Client: The target is a CopG-family ribbon-helix-helix protein from Bacillota. Its sequence: MKRIQFYPSEELAIILETDAKKKGVSVSAFVTDLLNEHYGFSKKNIPNLTQLTTIVLKEVEEYLTKTEAKIQFDLNDASETYRNIEMTNGKKPSTVRASIGRSFGSKIGKEPFSNVRLSKTNDGKQNLSVNNALLYEKFKNE

The starting minibinder: QDEDEELSEEEAEEAFDEFVDNYDNPEFKRRFRESPRLQRFYKRVFQGSGQPYDEFLIEYLKQ

The predicted pose of the binder on its target:
């Protein structure tokens, strides 16, 4: 993968940042999805990263409305769409799952995930699921 | 920059993509195998992405 830089107008930059944030993805991922679609590099009938991220984050929101406080979860627990994304591409780590994981991780503690935090052990270490994924927890604001 | 400092979202994305792009590169693999600093860095990158970093690193080092 090559790093490409461009210098958008301030107006374009604001629009890109706003739209990417609304979709739950980085500006880089959002622009890449747009350009792949424009040049016909999109796989037919397969959702792109922006679409997948939006679906996963919405499923996590719905999961949290049905989940009691203090329940620990990972993204496989909270999202059927995430659970069904392949963990590897030809033995390489999935870029798609990693990107979605980072997107969710960047949004905990903020609306609509203001009631979510990383789960920690009693001595302050990061809790991991049985599959060694990050564990989150829903907590109450008191 | 200190290796123990928090990675920005953009830094983590770039690092993860670089790992995937170089997964089959023999020189990158040699560097990775010989550098505990690089191994610790990618542990942080994988953990921050919520991926099972232990499984990927173990499999990668076997090759």
């Amino acid at each position: 993968m090559k790093r490409i830089q461009f210098y958008p107008s301030e107006e374009l930059a604001i629009i890109l940042e706003t739209d990417a944030k609304k979709k739950g993805v980085s500006v880089s991922a959002f622009v890449t999805d747009l350009l792949n679609e424009h040049y016909g590099f999109s796989k037919k009938n397969i959702p792109n990263l922006t679409q997948l991220t939006t679906i996963v984050l919405k499923e996590v929101e719905e999961y949290l409305t049905k989940t009691e406080a203090k329940i620990q979860f990972d993204l496989n627990d909270a999202s059927e769409t995430y659970r069904n994304i392949e963990m590897t591409n030809g033995k390489k780590p999935s870029t798609v799952r990693a990107s979605i994981g980072r997107s969710f991780g960047s949004k905990i503690g903020k609306e609509p995930f203001s009631n979510v935090r990383l789960s920690k052990t009693n001595d302050g270490k990061q809790n991991l699921s049985v599959n060694n994924a990050l564990l989150y927890e829903k907590f109450k604001n008191e | 920059q200190d290796e123990d400092e928090e990675l920005s979202e953009e830094e983590a994305e770039e690092a993860f993509d670089e790992f995937v792009d170089n997964y089959d590169n023999p020189e990158f693999k040699r560097r990775f195998r010989e550098s505990p600093r690089l191994q610790r860095f990618y542990k942080r990158v994988f953990q921050g992405s919520g991926q099972p970093y232990d499984e990927f690193l173990i499999e990668y080092l076997k090759q």

Where does it sit?

Consultant: Every structure and binding effect here is inferred by computation, not observed. The binder covers the target's loop around Pro93 and the adjoining helix bearing Ala98 and Arg102, and also reaches the target's Met1, Arg3 and Ser26. Each trial edits the best design so far, the incumbent.

Client: Is methionine in place of Gln51, with lysine in place of Glu55, an upgrade or a downgrade for binding?

Consultant: A large predicted upgrade, and both edits carry forward. Met51 lies against target Arg97 and Ala98, as glutamine does, while Lys55 only grazes target Met87. Binder Ser49 gains a hydrogen bond to target Arg102, and binder Phe56 gains contact with Met87. A greasier loop residue may seat the binder better, but neither edit is isolated.

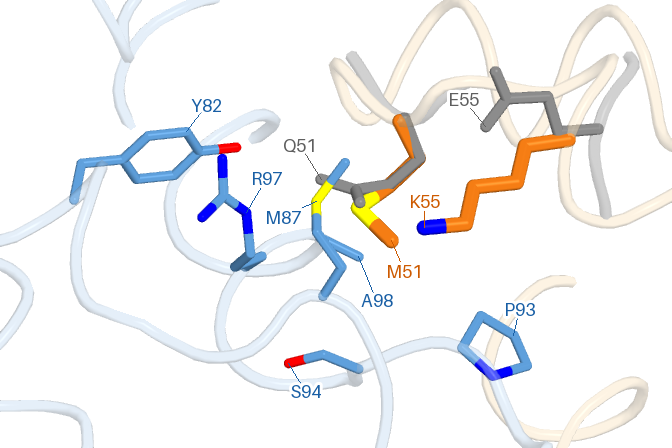
Met51 and Lys55 near target Met87, Arg97 and Ala98, with old side chains gray, new ones orange and target residues blue. The close-ups each come from a single predicted structure, whose polar contacts are dashed; some don't hold up in repeat predictions, and the text doesn't count them.

Client: How does arginine in place of Glu13, with leucine in place of Phe16, compare with the incumbent?

Consultant: Its predicted affinity falls far short, with no reliable placement. In the incumbent, Glu13 hydrogen-bonds to target Ser26 and touches target Arg102, while Phe16 covers target Pro93, Ser94, Thr95 and Ala98. Arginine may repel Arg102, and leucine may underfill that patch.

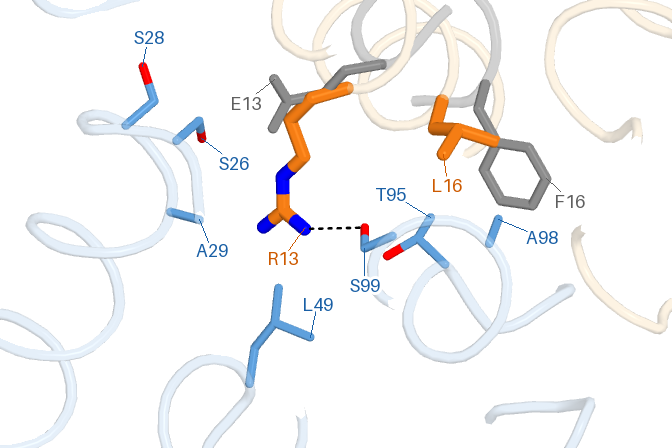
Arg13 and Leu16 with target Ser26, Thr95 and Ala98.

Client: Would lysine in place of Val20 and isoleucine in place of Asp21 help or hurt?

Consultant: Hurt badly, by prediction, leaving the binding mode uncertain. Val20 nestles against target Lys92, Pro93 and Thr95, where another positive charge seems unwelcome. Asp21 hydrogen-bonds to the backbone of target Met1, which isoleucine's side chain cannot do.

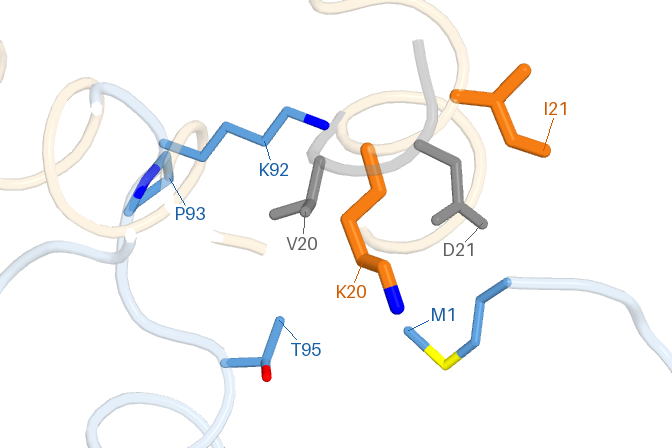
Lys20 and Ile21 overlaid on the earlier pose, near target Met1, Lys92 and Pro93.

Client: Is tyrosine in place of Gln47, with serine in place of Pro52, an upgrade or a downgrade?

Consultant: A steep computed downgrade, without a trustworthy complex. Gln47 rests against target Leu128, and Pro52 against target Met87. Losing proline could loosen the binder's loop, or tyrosine could crowd its neighbours.

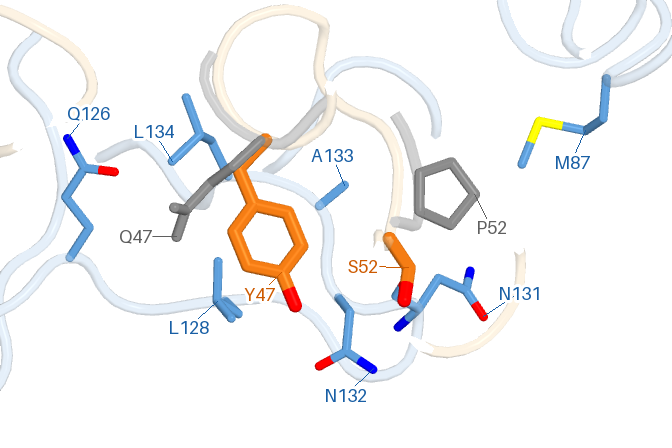
Tyr47 and Ser52 overlaid on the earlier pose, near target Met87 and Leu128.

Client: How does histidine in place of Glu9, with glutamate in place of Tyr23, compare?

Consultant: It falls far below the incumbent in modelled affinity, and its position is unresolved. Glu9 only skims the target, but Tyr23 lies along target Lys91, Lys92 and Pro93 and hydrogen-bonds to the Lys91 backbone. Losing that ring is plausibly costly, though histidine may contribute.

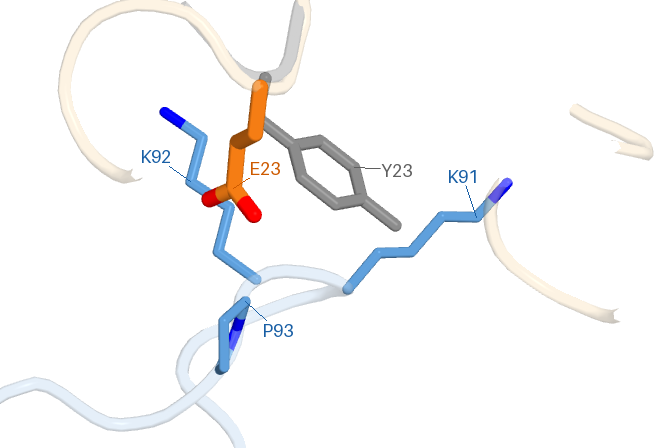
Glu23 overlaid on the earlier pose, beside target Lys91, Lys92 and Pro93.

Client: Would glutamine in place of Glu14 help or hurt?

Consultant: It is predicted to hurt greatly. Glu14 forms a salt bridge with target Arg3, whereas glutamine holds no lasting contact. Binder Phe46, Ser49 and Tyr53 also lose interactions. Since glutamine is similar in size, the charge probably anchors the helix.

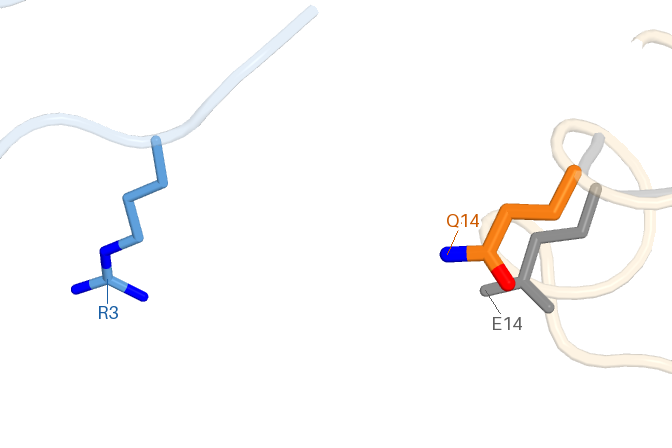
Gln14 with target Arg3.

Client: Is threonine in place of Asp24 an upgrade or a downgrade?

Consultant: A large predicted downgrade, with no dependable docking. Asp24 makes a salt bridge with target Lys92. Neutral threonine cannot, suggesting that this charge pair helps hold the target's loop.

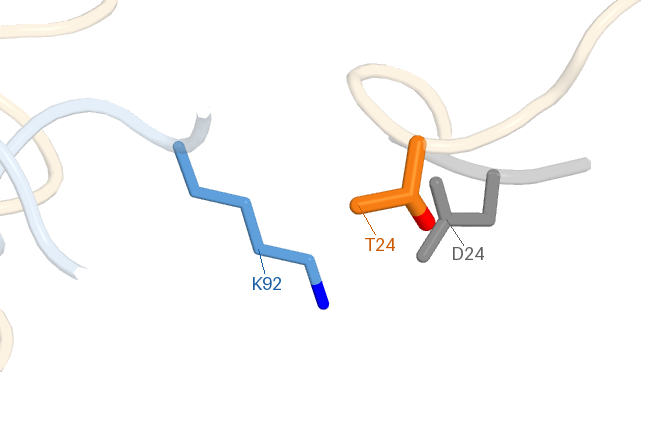
Thr24 overlaid on the earlier pose, beside target Lys92.

Client: How does arginine in place of Glu14, with leucine in place of Val20, measure up?

Consultant: Far short of the incumbent in expected affinity, with no settled arrangement. Arginine puts a like charge where Glu14 pairs with target Arg3. Leucine may also fit poorly in valine's spot by target Pro93.

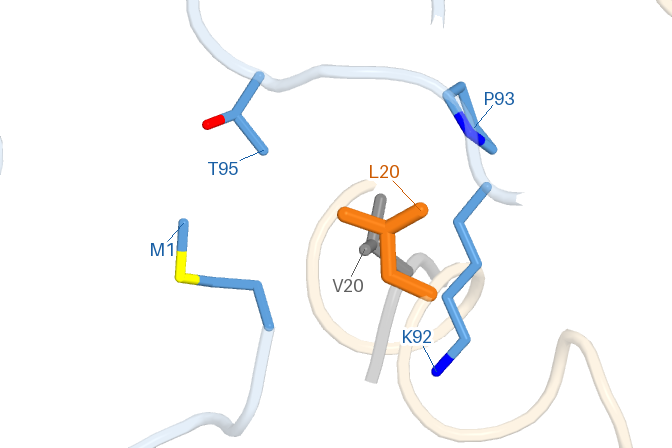
Leu20 with target Lys92, Pro93 and Thr95.

Client: Would lysine in place of Glu9 and isoleucine in place of Phe46 help or hurt?

Consultant: Hurt severely, in the predictions, and no clear complex emerges. Phe46 leans on target Pro93, and aromatic faces suit proline rings. Isoleucine lacks that face, while lysine may be repelled by target Arg102.

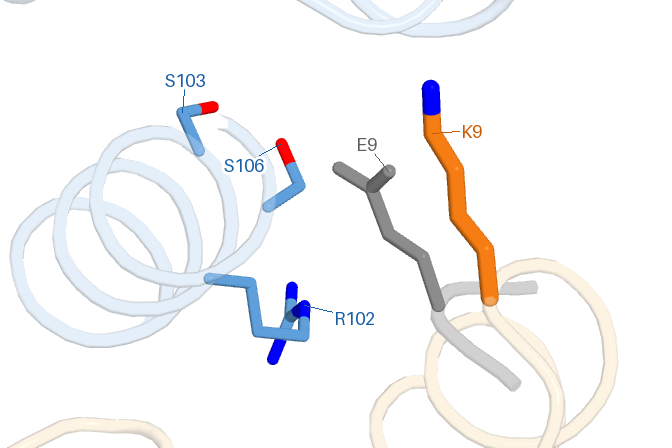
Lys9 overlaid on the earlier pose, near target Arg102, Ser103 and Ser106.

Client: Is glutamine in place of Glu9, with glutamate in place of Asp54, an upgrade or a downgrade?

Consultant: A major computed downgrade. Gln9 still only brushes the target, while Glu54 loses aspartate's hydrogen bond to target Asn132. Either the extra length at binder position 54 or the lost charge at 9 could be responsible.

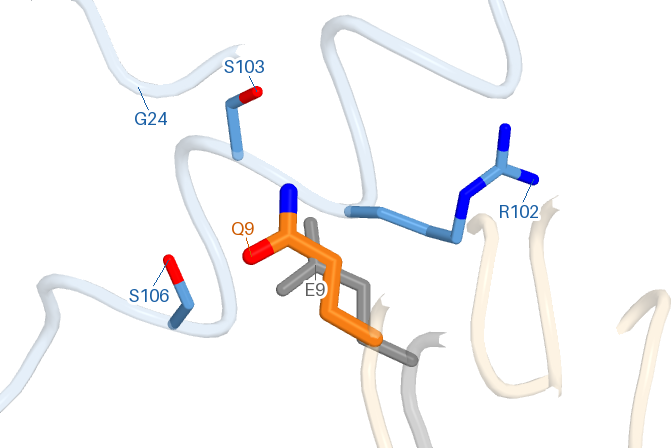
Gln9 with target Gly24, Arg102, Ser103 and Ser106.

Client: How does isoleucine in place of Phe16 compare with the incumbent?

Consultant: Its predicted binding is far weaker, and its placement unreliable. Phenylalanine's broad ring spans the target from Pro93 to Ala98. Smaller, branched isoleucine probably cannot cover that surface, consistent with the earlier variant containing Leu16.

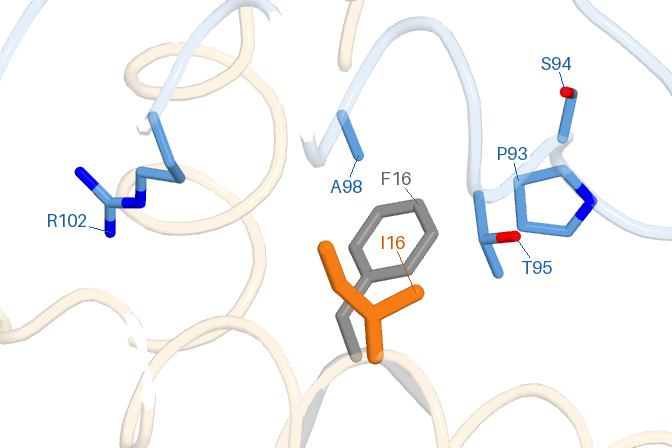
Ile16 with target Pro93, Ser94, Thr95 and Ala98.

Client: Would leucine in place of Asp21 and tyrosine in place of Phe46 help or hurt?

Consultant: Hurt a great deal, as modelled, with no convincing fit. Leucine cannot keep aspartate's hydrogen bond to target Met1, and tyrosine may bury an unpaired hydroxyl near target Pro93.

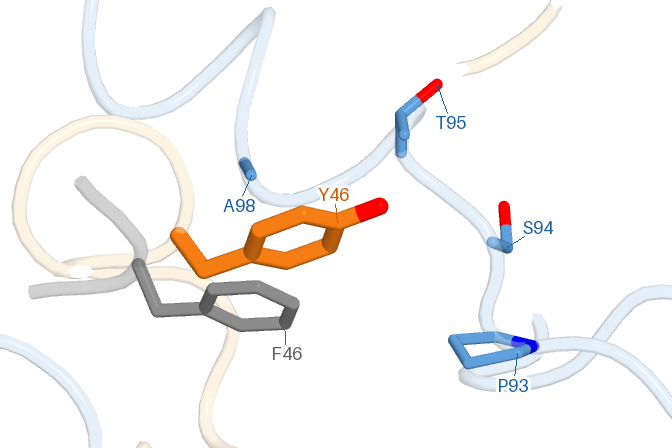
Tyr46 with target Pro93, Thr95 and Ala98.

Client: Is arginine in place of Gly48 an upgrade or a downgrade?

Consultant: A predicted upgrade, and it joins the incumbent. Glycine scarcely reaches target Arg102 and Leu134. Arginine hydrogen-bonds to the Arg102 backbone and to target Ser106, and binder Glu9 now bonds to Ser106 too. The long side chain apparently reaches acceptors that were going unused.

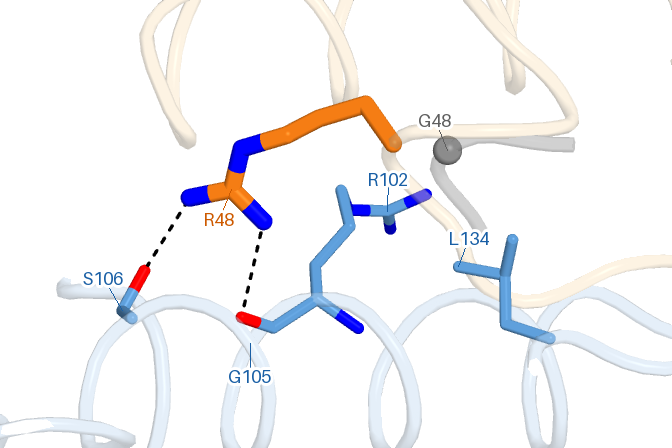
Arg48 with target Arg102, Ser106 and Leu134.

Client: How does tryptophan in place of Asp21, with threonine in place of Phe56, compare?

Consultant: It falls short in computed affinity. Trp21 still touches target Met1 but loses the backbone hydrogen bond. Phe56 contacts target Met87, Thr88 and Pro93, whereas threonine merely grazes Pro93. Either loss could matter.

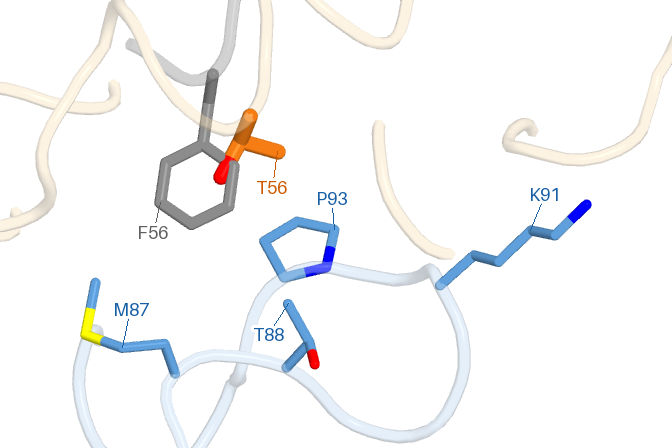
Thr56 with target Met87, Thr88 and Pro93.

Client: Would leucine in place of Glu3 and asparagine in place of Gly50 help or hurt?

Consultant: Help, by prediction, and both are kept. Binder position 3 has no stable target contact either way. Where glycine hardly touches, Asn50 fits against target Gly101 and Leu134 and hydrogen-bonds to the Leu134 backbone. Binder Met51 adds contacts with target Met87 and Pro93, and binder Glu9 bonds to target Ser103. The contacts point toward asparagine, but its effect is not isolated.

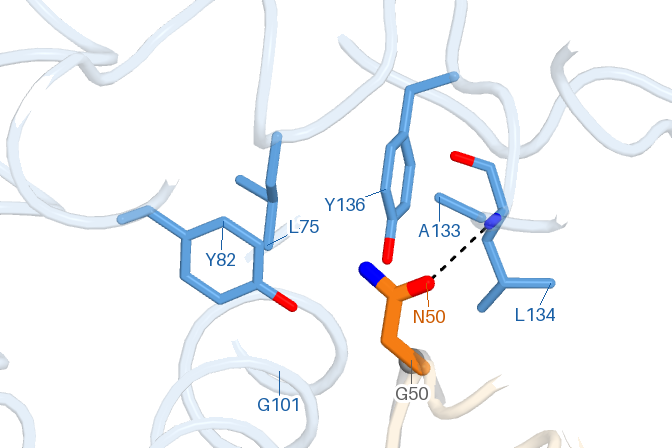
Asn50 with target Tyr82, Gly101 and Leu134.

Client: Is phenylalanine in place of Tyr23, with glutamate in place of Ser49, an upgrade or a downgrade?

Consultant: A sharp predicted downgrade, with the pose in doubt. Phenylalanine lacks the hydroxyl that presumably bonds to the backbone of target Lys91. Ser49 sits against target Ala98 and bonds to target Arg102, where glutamate may be too bulky despite its complementary charge.

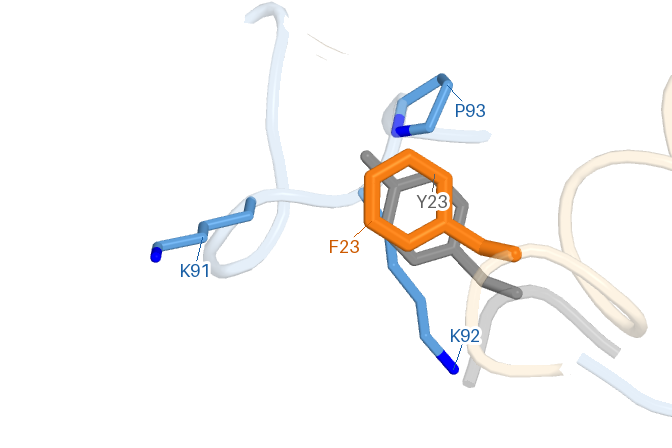
Phe23 with target Lys91, Lys92 and Pro93.

Client: How does aspartate in place of Glu13 compare with the incumbent?

Consultant: It trails in expected affinity. Aspartate gains a salt bridge with target Arg102 but loses the hydrogen bond to target Ser26. Glutamate's reach seems worth more than the new charge pair.

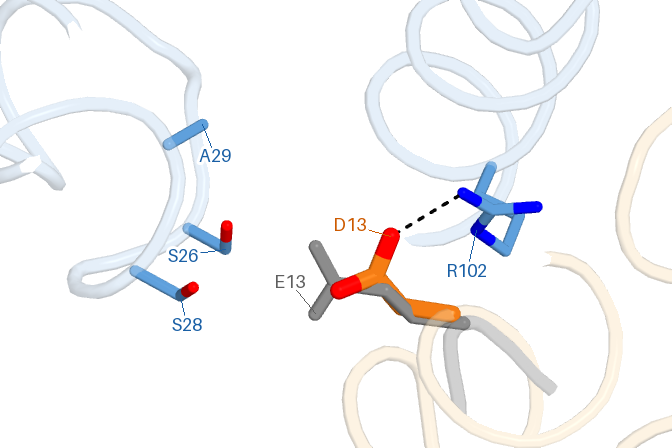
Asp13 with target Ser26 and Arg102.

Client: Would tyrosine in place of both Glu13 and Pro52 help or hurt?

Consultant: Hurt heavily, as computed. Tyr13 keeps contact with target Arg102 but loses the bond to target Ser26. Tyr52 still meets target Met87 and adds a hydrogen bond to target Asn76, and binder Asp54 bonds to target Asn132. However, binder Glu9 loses its bonds to target Ser103 and Ser106, and binder Asp17 leaves target Met1. Losses along the binder's first helix seem to outweigh the gains.

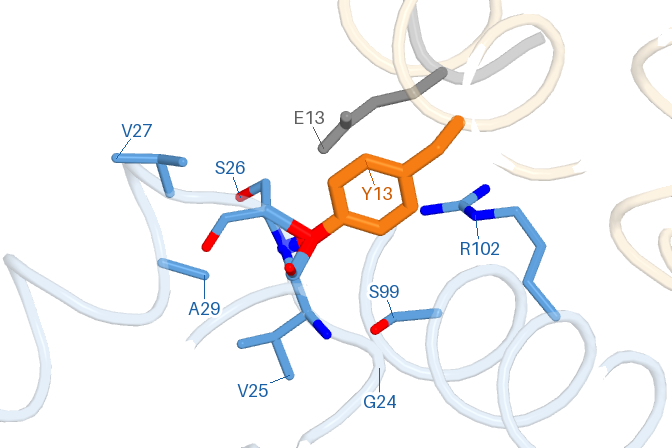
Tyr13 with target Ser26, Ala29 and Arg102.

Client: Which design is best overall?

Consultant: The one carrying Leu3, Arg48, Asn50, Met51 and Lys55, predicted to bind far better than the start, with a confidently modelled interface: QDLDEELSEEEAEEAFDEFVDNYDNPEFKRRFRESPRLQRFYKRVFQRSNMPYDKFLIEYLKQ

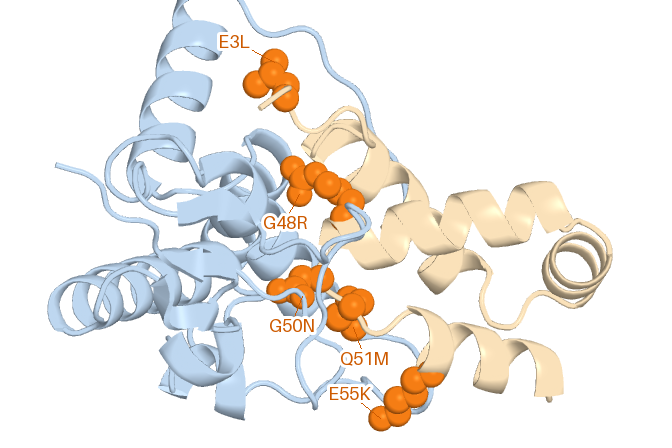
The final complex, with the target pale blue, the binder pale orange and side chains that differ from the start as orange spheres.

Client: What does this target want from a binder?

Consultant: The predictions favor an aromatic cluster around target Pro93, built from binder Phe16, Phe19, Tyr23, Phe46 and Phe56, with compact Val20 and Pro52 nearby. Of these, only Phe16 is tested alone. They also favor well-placed binder acids: Glu14 for target Arg3, Asp24 for target Lys92, Glu13 for target Ser26 and, less certainly, Asp21 for target Met1.

Along binder positions 48 to 51, they favor a long hydrogen-bond donor at 48 and, on evidence from paired edits, small serine at 49, an amide at 50 and methionine at 51. They argue against shrinking the aromatics, neutralizing or reversing the salt-bridging acids, and accepting new contacts at the expense of the first helix's hydrogen bonds.